Student: The target is a leucine-rich repeat domain-containing protein from an unclassified Paenibacillus.

Target sequence: MNKNDDESLTKEDLESLTDVFLSGKGIKSLQGLEYAVNVTTLDLSRNPINDLSPLAGLIKLRRLEAADNNIKDLAPVSKTTGLG

Starting nanobody, numbered sequentially: QVQLVESGGGLVQAGGSLRLSCAASGRSLDAYAIGWFRQAPGKEREFVAAIIWASGRTYYADSVKGRFTISRDNAKNTVYLQMNSLKPEDTAVYYCAATNILLGNPRDPDEADYWGQGTQVTVSS

Predicted structure:
């Protein structure tokens, strides 16, 4: 058995994500999401997120739902066209 | 939300085969791993196999490697577990589970978000 095997989540797995729905999941931090470089749709609504900086490099992100969070700075996603 | 419905369980002779299905419904499975756990009477629920929906990468418990194959059908939102060379030790209730890979470990039953009701597999000697 391989309990410490990071095979359960790899960079390839994150790069495969395109539509990510995380509404109401109690998420405080987006650390790690910077590797999901192919994400086009991301729903982060209803979480206690305050820092969107991990999203800054997600150039394919076209729709972001971020309502009902604790965000004070939208600069990291200022070029995202479908901000909600 | 995600709902999971298992099917395909039954009684089979040792050395035989069964295919389990797990039909998923609800929102996108993109961030999920869909997997199988099993629980024999008096034992803890144990990991069997999982597939990451988006990438298609698969994982197996050592006890089933080479005998079981997990696969998915994107059009039907269904995960299959092909179980070959079955042994009496494989007798258990098999549960389908969904784990968000950004939030939890698909090998850990305590981190699964959604569970099916289970399907009985009985392997006679």
């Amino acid at each position: 058995m391989n309990k410490n095997d990071d095979e359960s989540l790899t960079k390839e797995d994150l790069e495969s994500l395109t539509d990510v729905f995380l509404s109401g999941k109690g998420i405080k931090s987006l650390q790690g999401l910077e590797y999901a470089v192919n994400v086009t749709t991301l729903d982060l609504s209803r979480n206690p997120i305050n820092d969107l900086s991990p999203l800054a490099g997600l150039i394919k992100l076209r729709r972001l739902e971020a309502a009902d969070n604790n965000i004070k700075d939208l600069a990291p996603v200022s070029k995202t066209t479908g901000l909600g | 939300q995600v709902q999971l419905v298992e099917s395909g369980g039954g009684l089979v002779q040792a050395g035989g085969s069964l295919r389990l299905s797990c039909a998923a419904s609800g929102r996108s499975l993109d961030a999920y791993a869909i997997g199988w756990f099993r629980q024999a009477p008096g034992k803890e629920r144990e990991f069997v196999a999982a597939i990451i929906w988006a990438s298609g990468r698969t994982y197996y418990a050592d006890s089933v490697k080479g005998r079981f194959t997990i696969s998915r059908d994107n059009a039907k939102n269904t995960v299959y577990l092909q179980m070959n060379s079955l042994k009496p030790e494989d007798t258990a209730v098999y549960y389908c589970a969904a784990t968000n890979i950004l939030l939890g470990n698909p090998r850990d039953p305590d981190e699964a978000d959604y569970w099916g009701q289970g399907t009985q597999v009985t392997v006679s000697s």

The structures and outcomes here all come from computation, not measurement.

The first round changes binder S to R at position 28, N to G at 100 and L to F at 103. S28 rests on target F21, N100 grazes F21 and L22, and L103 meets K25 and I27. What happens to predicted binding?

Tutor: It drops sharply, leaving no reliable pose. With three simultaneous substitutions, the cause is unclear.

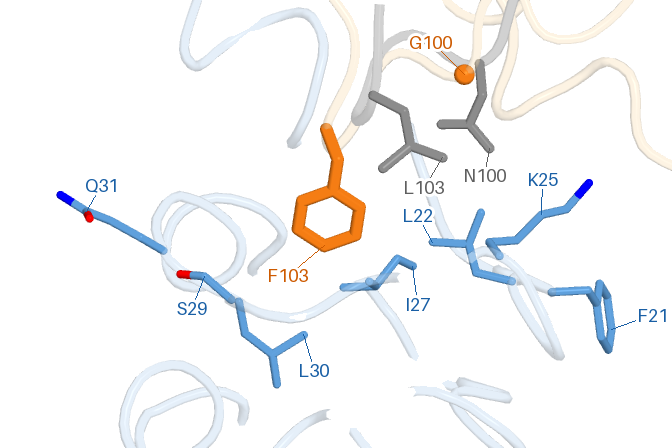
L103F and N100G near target F21, L22, K25 and I27, with old side chains gray, new ones orange and target residues blue. Each close-up shows one of several predicted models, with close polar atoms joined by dashes; only those that persist from model to model count as bonds in the text.

Student: Next come R to K at position 57 and N to T at 105. R57 forms a salt bridge with target D13, while N105 has no steady partner. Is predicted binding better?

Tutor: No, far worse, and the placement is uncertain. Lysine keeps the charge but may not reproduce arginine's hydrogen bonding, though T105 could equally be responsible.

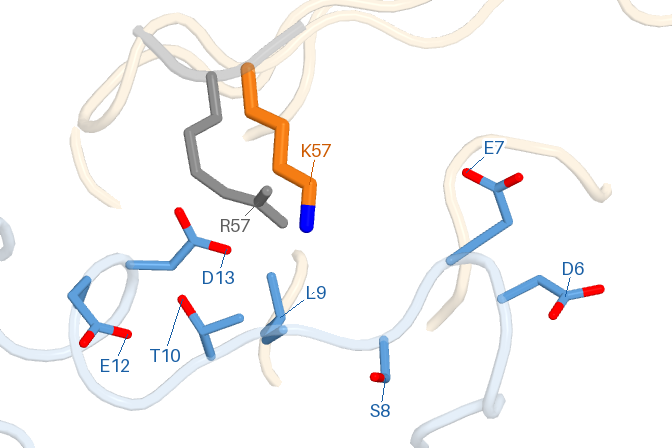
R57K near target E12 and D13.

Student: Y59 lies against target E7 and hydrogen-bonds to its backbone. If I only want predicted improvements, does Y to I at position 59 qualify, paired with N to K at 100, beside target F21 and L22?

Tutor: It doesn't; predicted binding falls, with no dependable pose. Isoleucine's side chain cannot make that hydrogen bond, but K100 may also contribute.

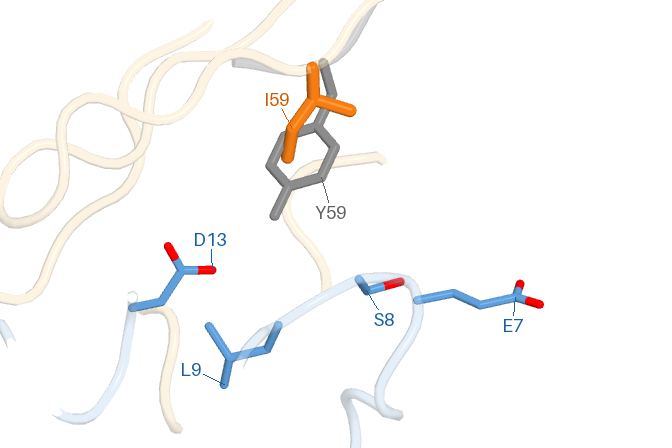
Y59I near target E7 and S8.

Student: In CDR3, L102 touches target L17 and L22. Give me a call on L to F at position 102: keep, cut or indifferent?

Tutor: Keep; predicted binding improves, making this the parent. F102 retains both contacts and reaches target M1, L9, L14 and L33, probably because the larger ring fills this hydrophobic pocket better. Binder S28 also gains a hydrogen bond to target D19's backbone.

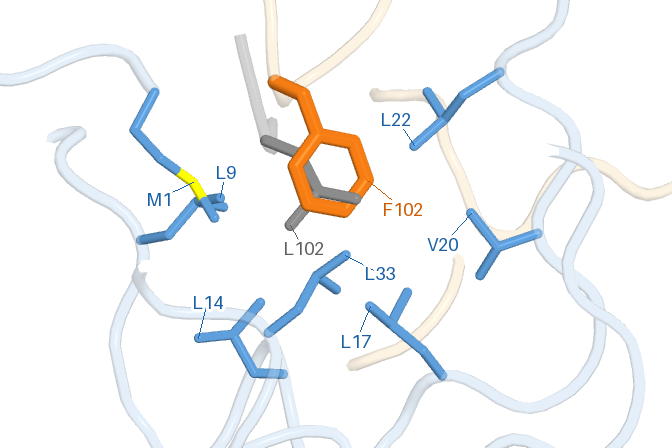
L102F among target M1, L9, L14, L17, L22 and L33.

Student: In CDR1, D30 hydrogen-bonds to target T18 and the backbone of T18 and D19. Is D to H at position 30 harmful or helpful?

Tutor: Very harmful, the prediction says. No trustworthy pose emerges, so contacts cannot tell us why.

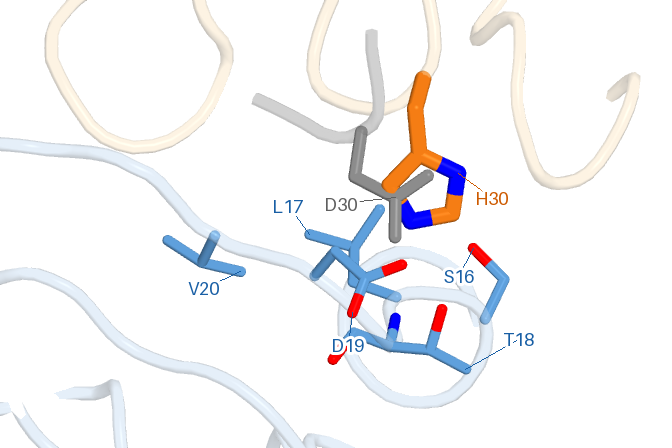
D30H near target T18 and D19.

Student: Suppose that same substitution comes with A to D at position 31, where alanine only brushes target V20, F21 and L22. What would you anticipate?

Tutor: Essentially no predicted change, so the parent stays. The pose shifts: H30 makes the hydrogen bonds D30 made, and D31 touches target L17 and V20 and bonds to F21's backbone, while binder R27 and S28 lose F21. Against H30 alone, D31 is a rescue, perhaps through that added anchor.

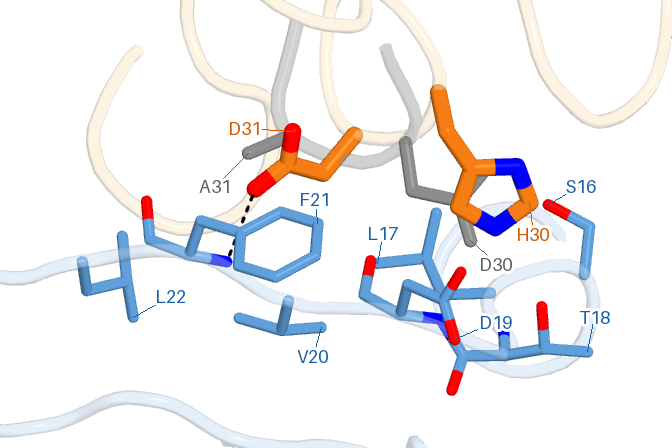
D30H and A31D along target L17 to F21.

Student: I101 contacts target L9, and R107 forms a salt bridge with target E7. What happens with I to V at position 101 and R to K at 107?

Tutor: Predicted binding falls steeply, without a convincing pose. Valine may be too short for L9, but this round cannot separate the two substitutions.

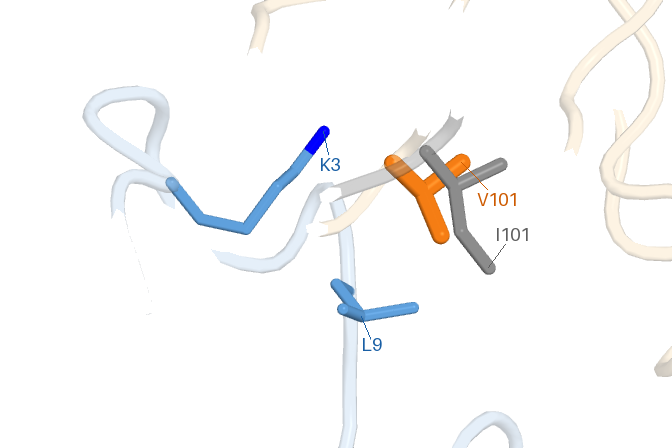
I101V near target K3 and L9.

Student: P106 has no consistent target contact. Is predicted binding better after P to L at position 106?

Tutor: No, it's worse. L106 touches target N4, and the backbones of binder 101 and 106 both bond to it. However, binder R27 loses F21 and R107 packs less against E7, which may outweigh the gains.

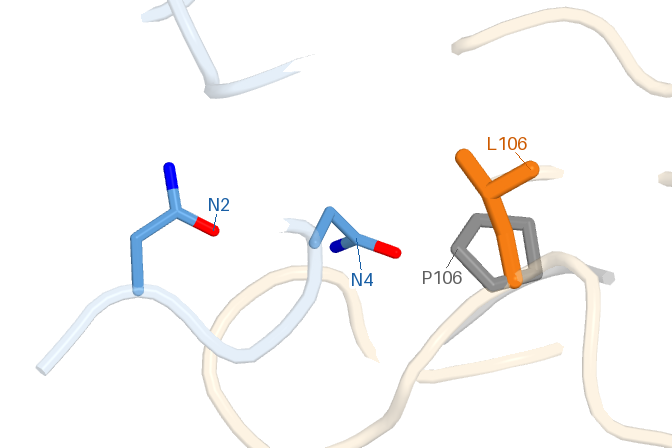
P106L near target N2 and N4.

Student: S28 bonds to target D19's backbone and touches F21. Does S to T at position 28 qualify as an improvement, together with I to V at 101, beside target L9?

Tutor: It doesn't; predicted binding is far weaker and the pose unresolved. V101 now appears in two large declines, which is suggestive, although it never appears alone.

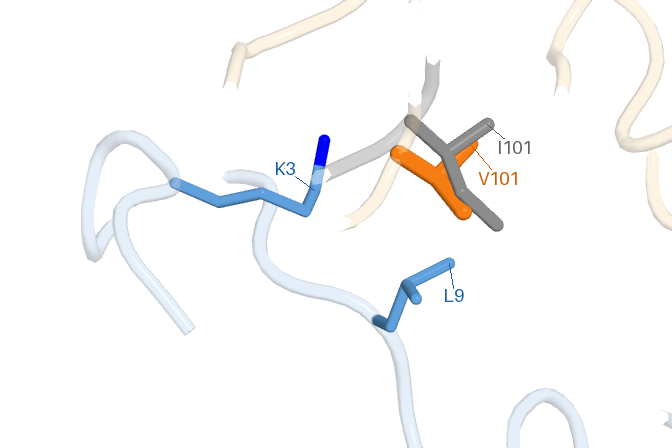
I101V near target K3 and L9.

Student: Now take D to G at position 30, Y to H at 59 and P to I at 106. D30 bonds to target T18 and D19, Y59 bonds to E7, and P106 has no regular partner. Keep or cut?

Tutor: Keep; predicted binding improves, and all three enter the parent. G30 gives up the hydrogen bonds, H59 bonds to target S8's backbone, and I106 touches S8 while its backbone bonds to N4. Binder R57 gains E7's backbone as R107 loses its salt bridge. A closer fit to the target's N-terminal loop may explain it, but no single substitution can take credit.

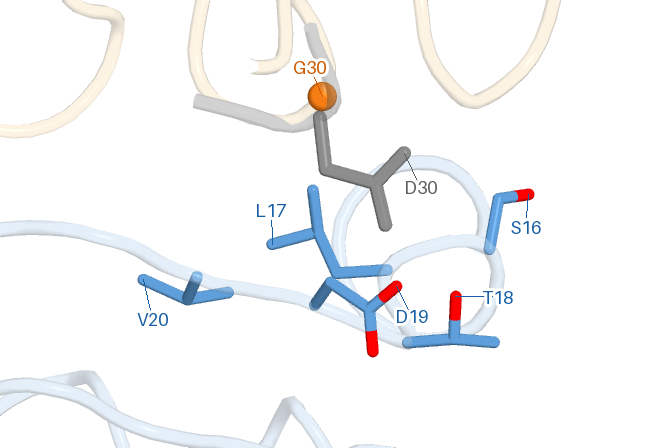
D30G near target L17, T18 and D19.

Student: With H59 packed against target S8 and bonded to its backbone, is H to Y at position 59 harmful or helpful?

Tutor: Strongly harmful in the prediction, with no settled pose. Tyrosine was tolerated in earlier parents, so the preference for histidine seems to depend on the substitutions at 30 and 106.

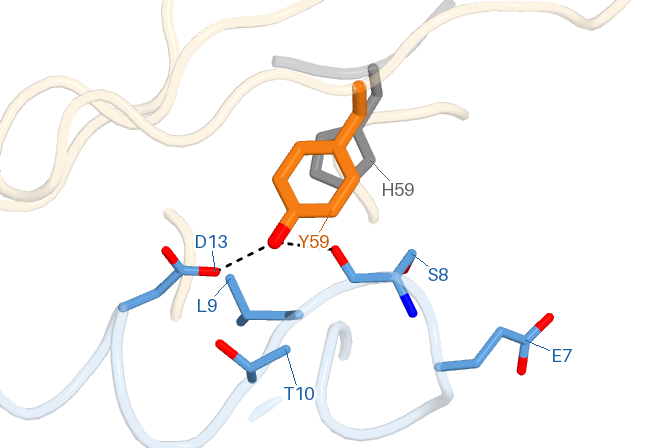
H59Y near target E7 and S8.

Student: What would you anticipate from I to F at position 101, F to Y at 102 and I to E at 106? I101 touches target L9 and L17, F102 fills the pocket, and I106 meets N4 and S8.

Tutor: A large predicted decline. F101 adds target D13, Y102 bonds to Q31's backbone but loses M1, L14 and L17, and E106 forms a salt bridge with K3. Binder H59 loses its bond to S8. The new polar contacts may not repay the lost packing, though the blame cannot be divided.

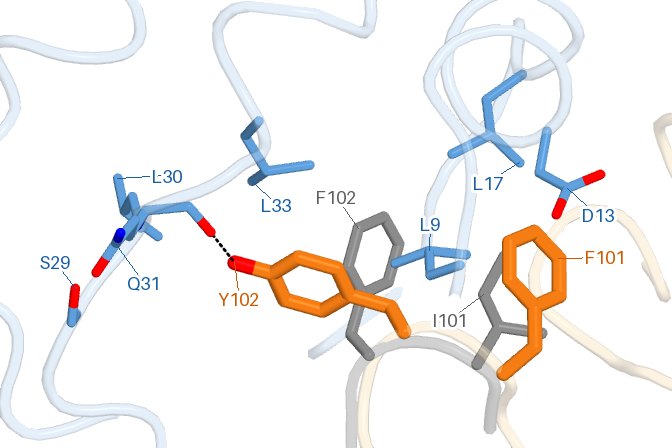
F102Y and I101F near target L9, D13, L17, Q31 and L33.

Student: G104 hydrogen-bonds through its backbone to target N4. What happens with G to F at position 104?

Tutor: Predicted binding plunges, and no credible pose remains. The loop probably needs glycine's small size or backbone flexibility here.

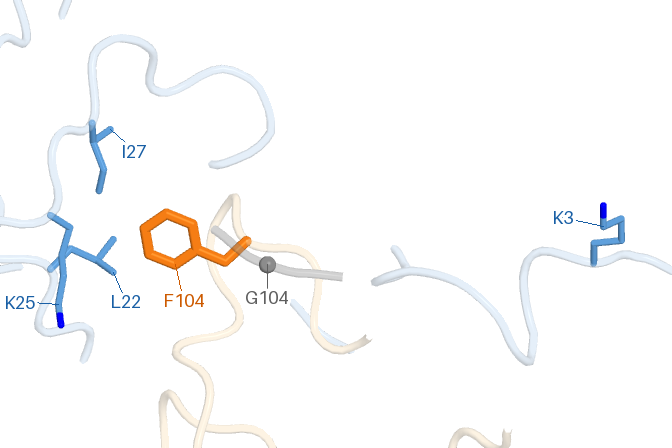
G104F near target K3, L22, K25 and I27.

Student: Is predicted binding better with G to V at that N4 contact, position 104, plus F to V at 102, in the hydrophobic pocket?

Tutor: No, much worse, again without a reliable placement. Valine could underfill the pocket, strain the loop at 104, or both.

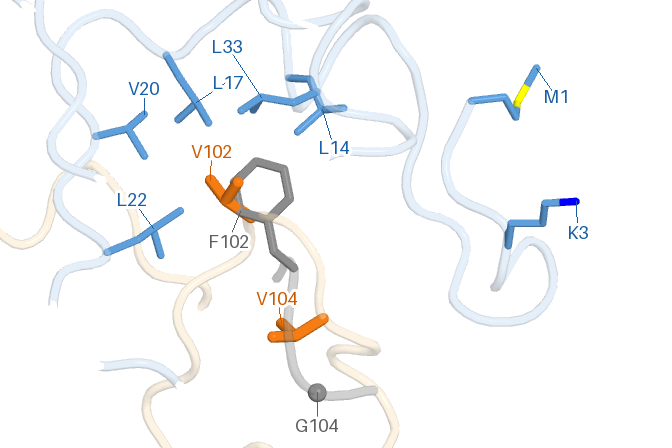
F102V and G104V near target K3, L14, L17, L22 and L33.

Student: I52 rests against target D13, and I106 meets N4 and S8. Does I to N at position 52, with I to V at 106, qualify?

Tutor: It doesn't; predicted binding drops heavily. N52 hydrogen-bonds to D13, but V106 scarcely reaches N4, and binder H59 loses S8. A loosened hold on that loop may be the cost, from either substitution.

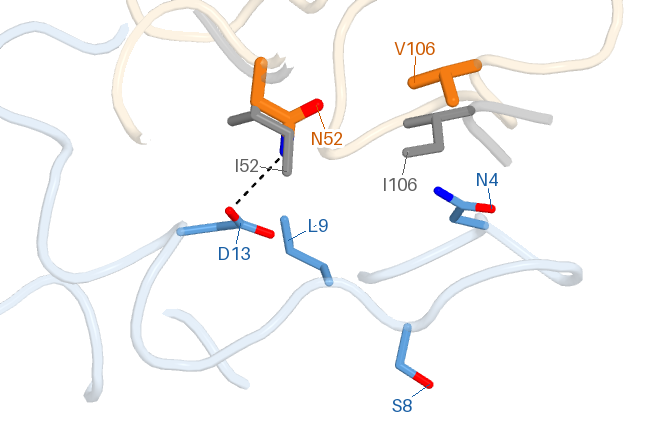
I52N and I106V near target N4, S8 and D13.

Student: In CDR2, S55 touches and hydrogen-bonds to target D13. What's your call on S to Y at position 55?

Tutor: Cut; predicted binding is far worse, with the pose in doubt. Tyrosine's ring probably crowds the site and carries the hydroxyl too far from D13.

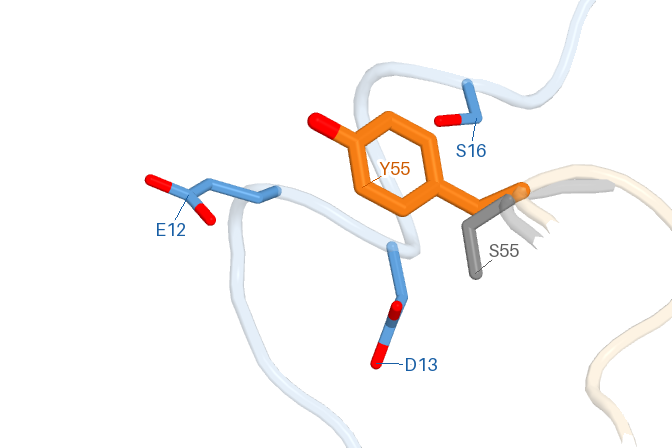
S55Y laid onto the parent's pose, near target E12, D13 and S16.

Student: A31 only skims target L17 and V20, as R107 does S8. Are A to D at position 31 and R to K at 107 harmful or helpful?

Tutor: Helpful by prediction, and both join the parent. D31 packs against target V20 and bonds to F21's backbone, while K107 stays marginal. Binder L103 gains L22, and N105 gains K3. D31's anchor is the likelier cause, echoing its earlier rescue, but it isn't isolated here.

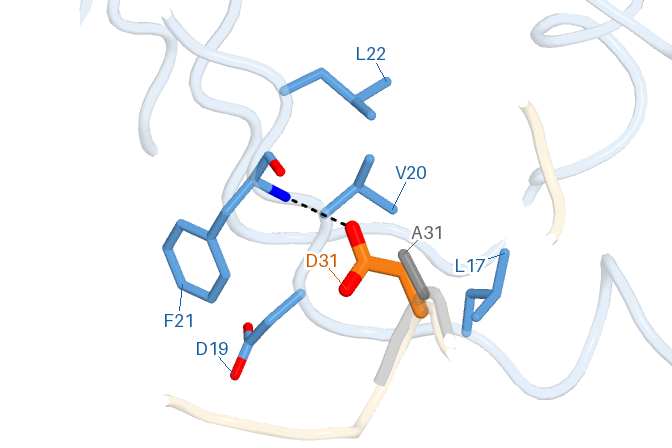
A31D near target L17, V20 and F21.

Student: What would you anticipate from I to L at position 52, F to W at 102 and L to F at 103? I52 touches target D13, F102 occupies the pocket, and L103 meets L22, K25 and I27.

Tutor: A steep predicted decline. L52 adds target L9, W102 loses only V20, and F103 keeps the same partners. Such small contact changes don't explain it.

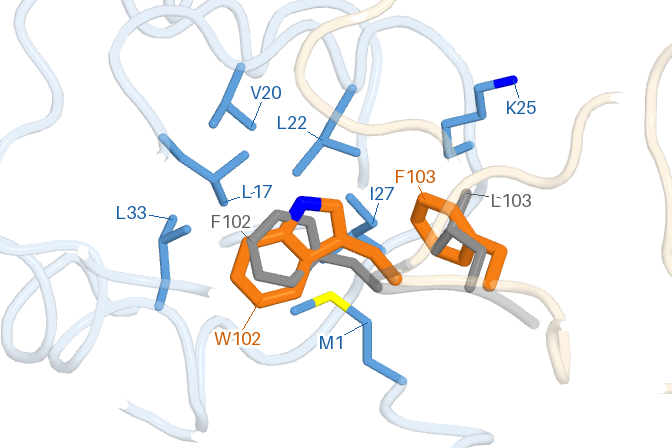
F102W and L103F near target L17, V20, L22, K25 and I27.

Student: Which design comes out best overall?

Tutor: The current parent, carrying G30, D31, H59, F102, I106 and K107. Its modelled interface is confident, and it is predicted to bind far better than the starting nanobody.

Final sequence: QVQLVESGGGLVQAGGSLRLSCAASGRSLGDYAIGWFRQAPGKEREFVAAIIWASGRTHYADSVKGRFTISRDNAKNTVYLQMNSLKPEDTAVYYCAATNIFLGNIKDPDEADYWGQGTQVTVSS

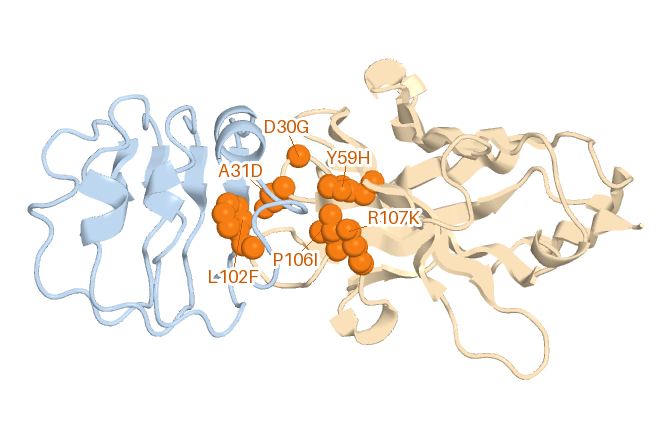
The final complex, with the target pale blue, the binder pale orange and side chains that differ from the start as orange spheres.

Student: So what does this target want from a binder?

Tutor: The predictions favor phenylalanine at binder position 102, in the pocket formed by target M1, L14, L17, V20, L22 and L33, flanked by aliphatic I101 and L103. They favor a small hydrogen-bonding S55 and a positive R57 at target D13, with I52 alongside. Target N4 takes backbone bonds from binder I101, G104 and I106, while H59 holds S8 and D31 anchors F21's backbone.

They argue against a bulky residue at 55, a side chain at 104, and, in this final setting, tyrosine at 59. Valine, tyrosine and tryptophan at 102 are also suspect, though each appears only in combination. An extra hydrogen bond or salt bridge is no guarantee of better predicted binding when neighboring contacts are lost.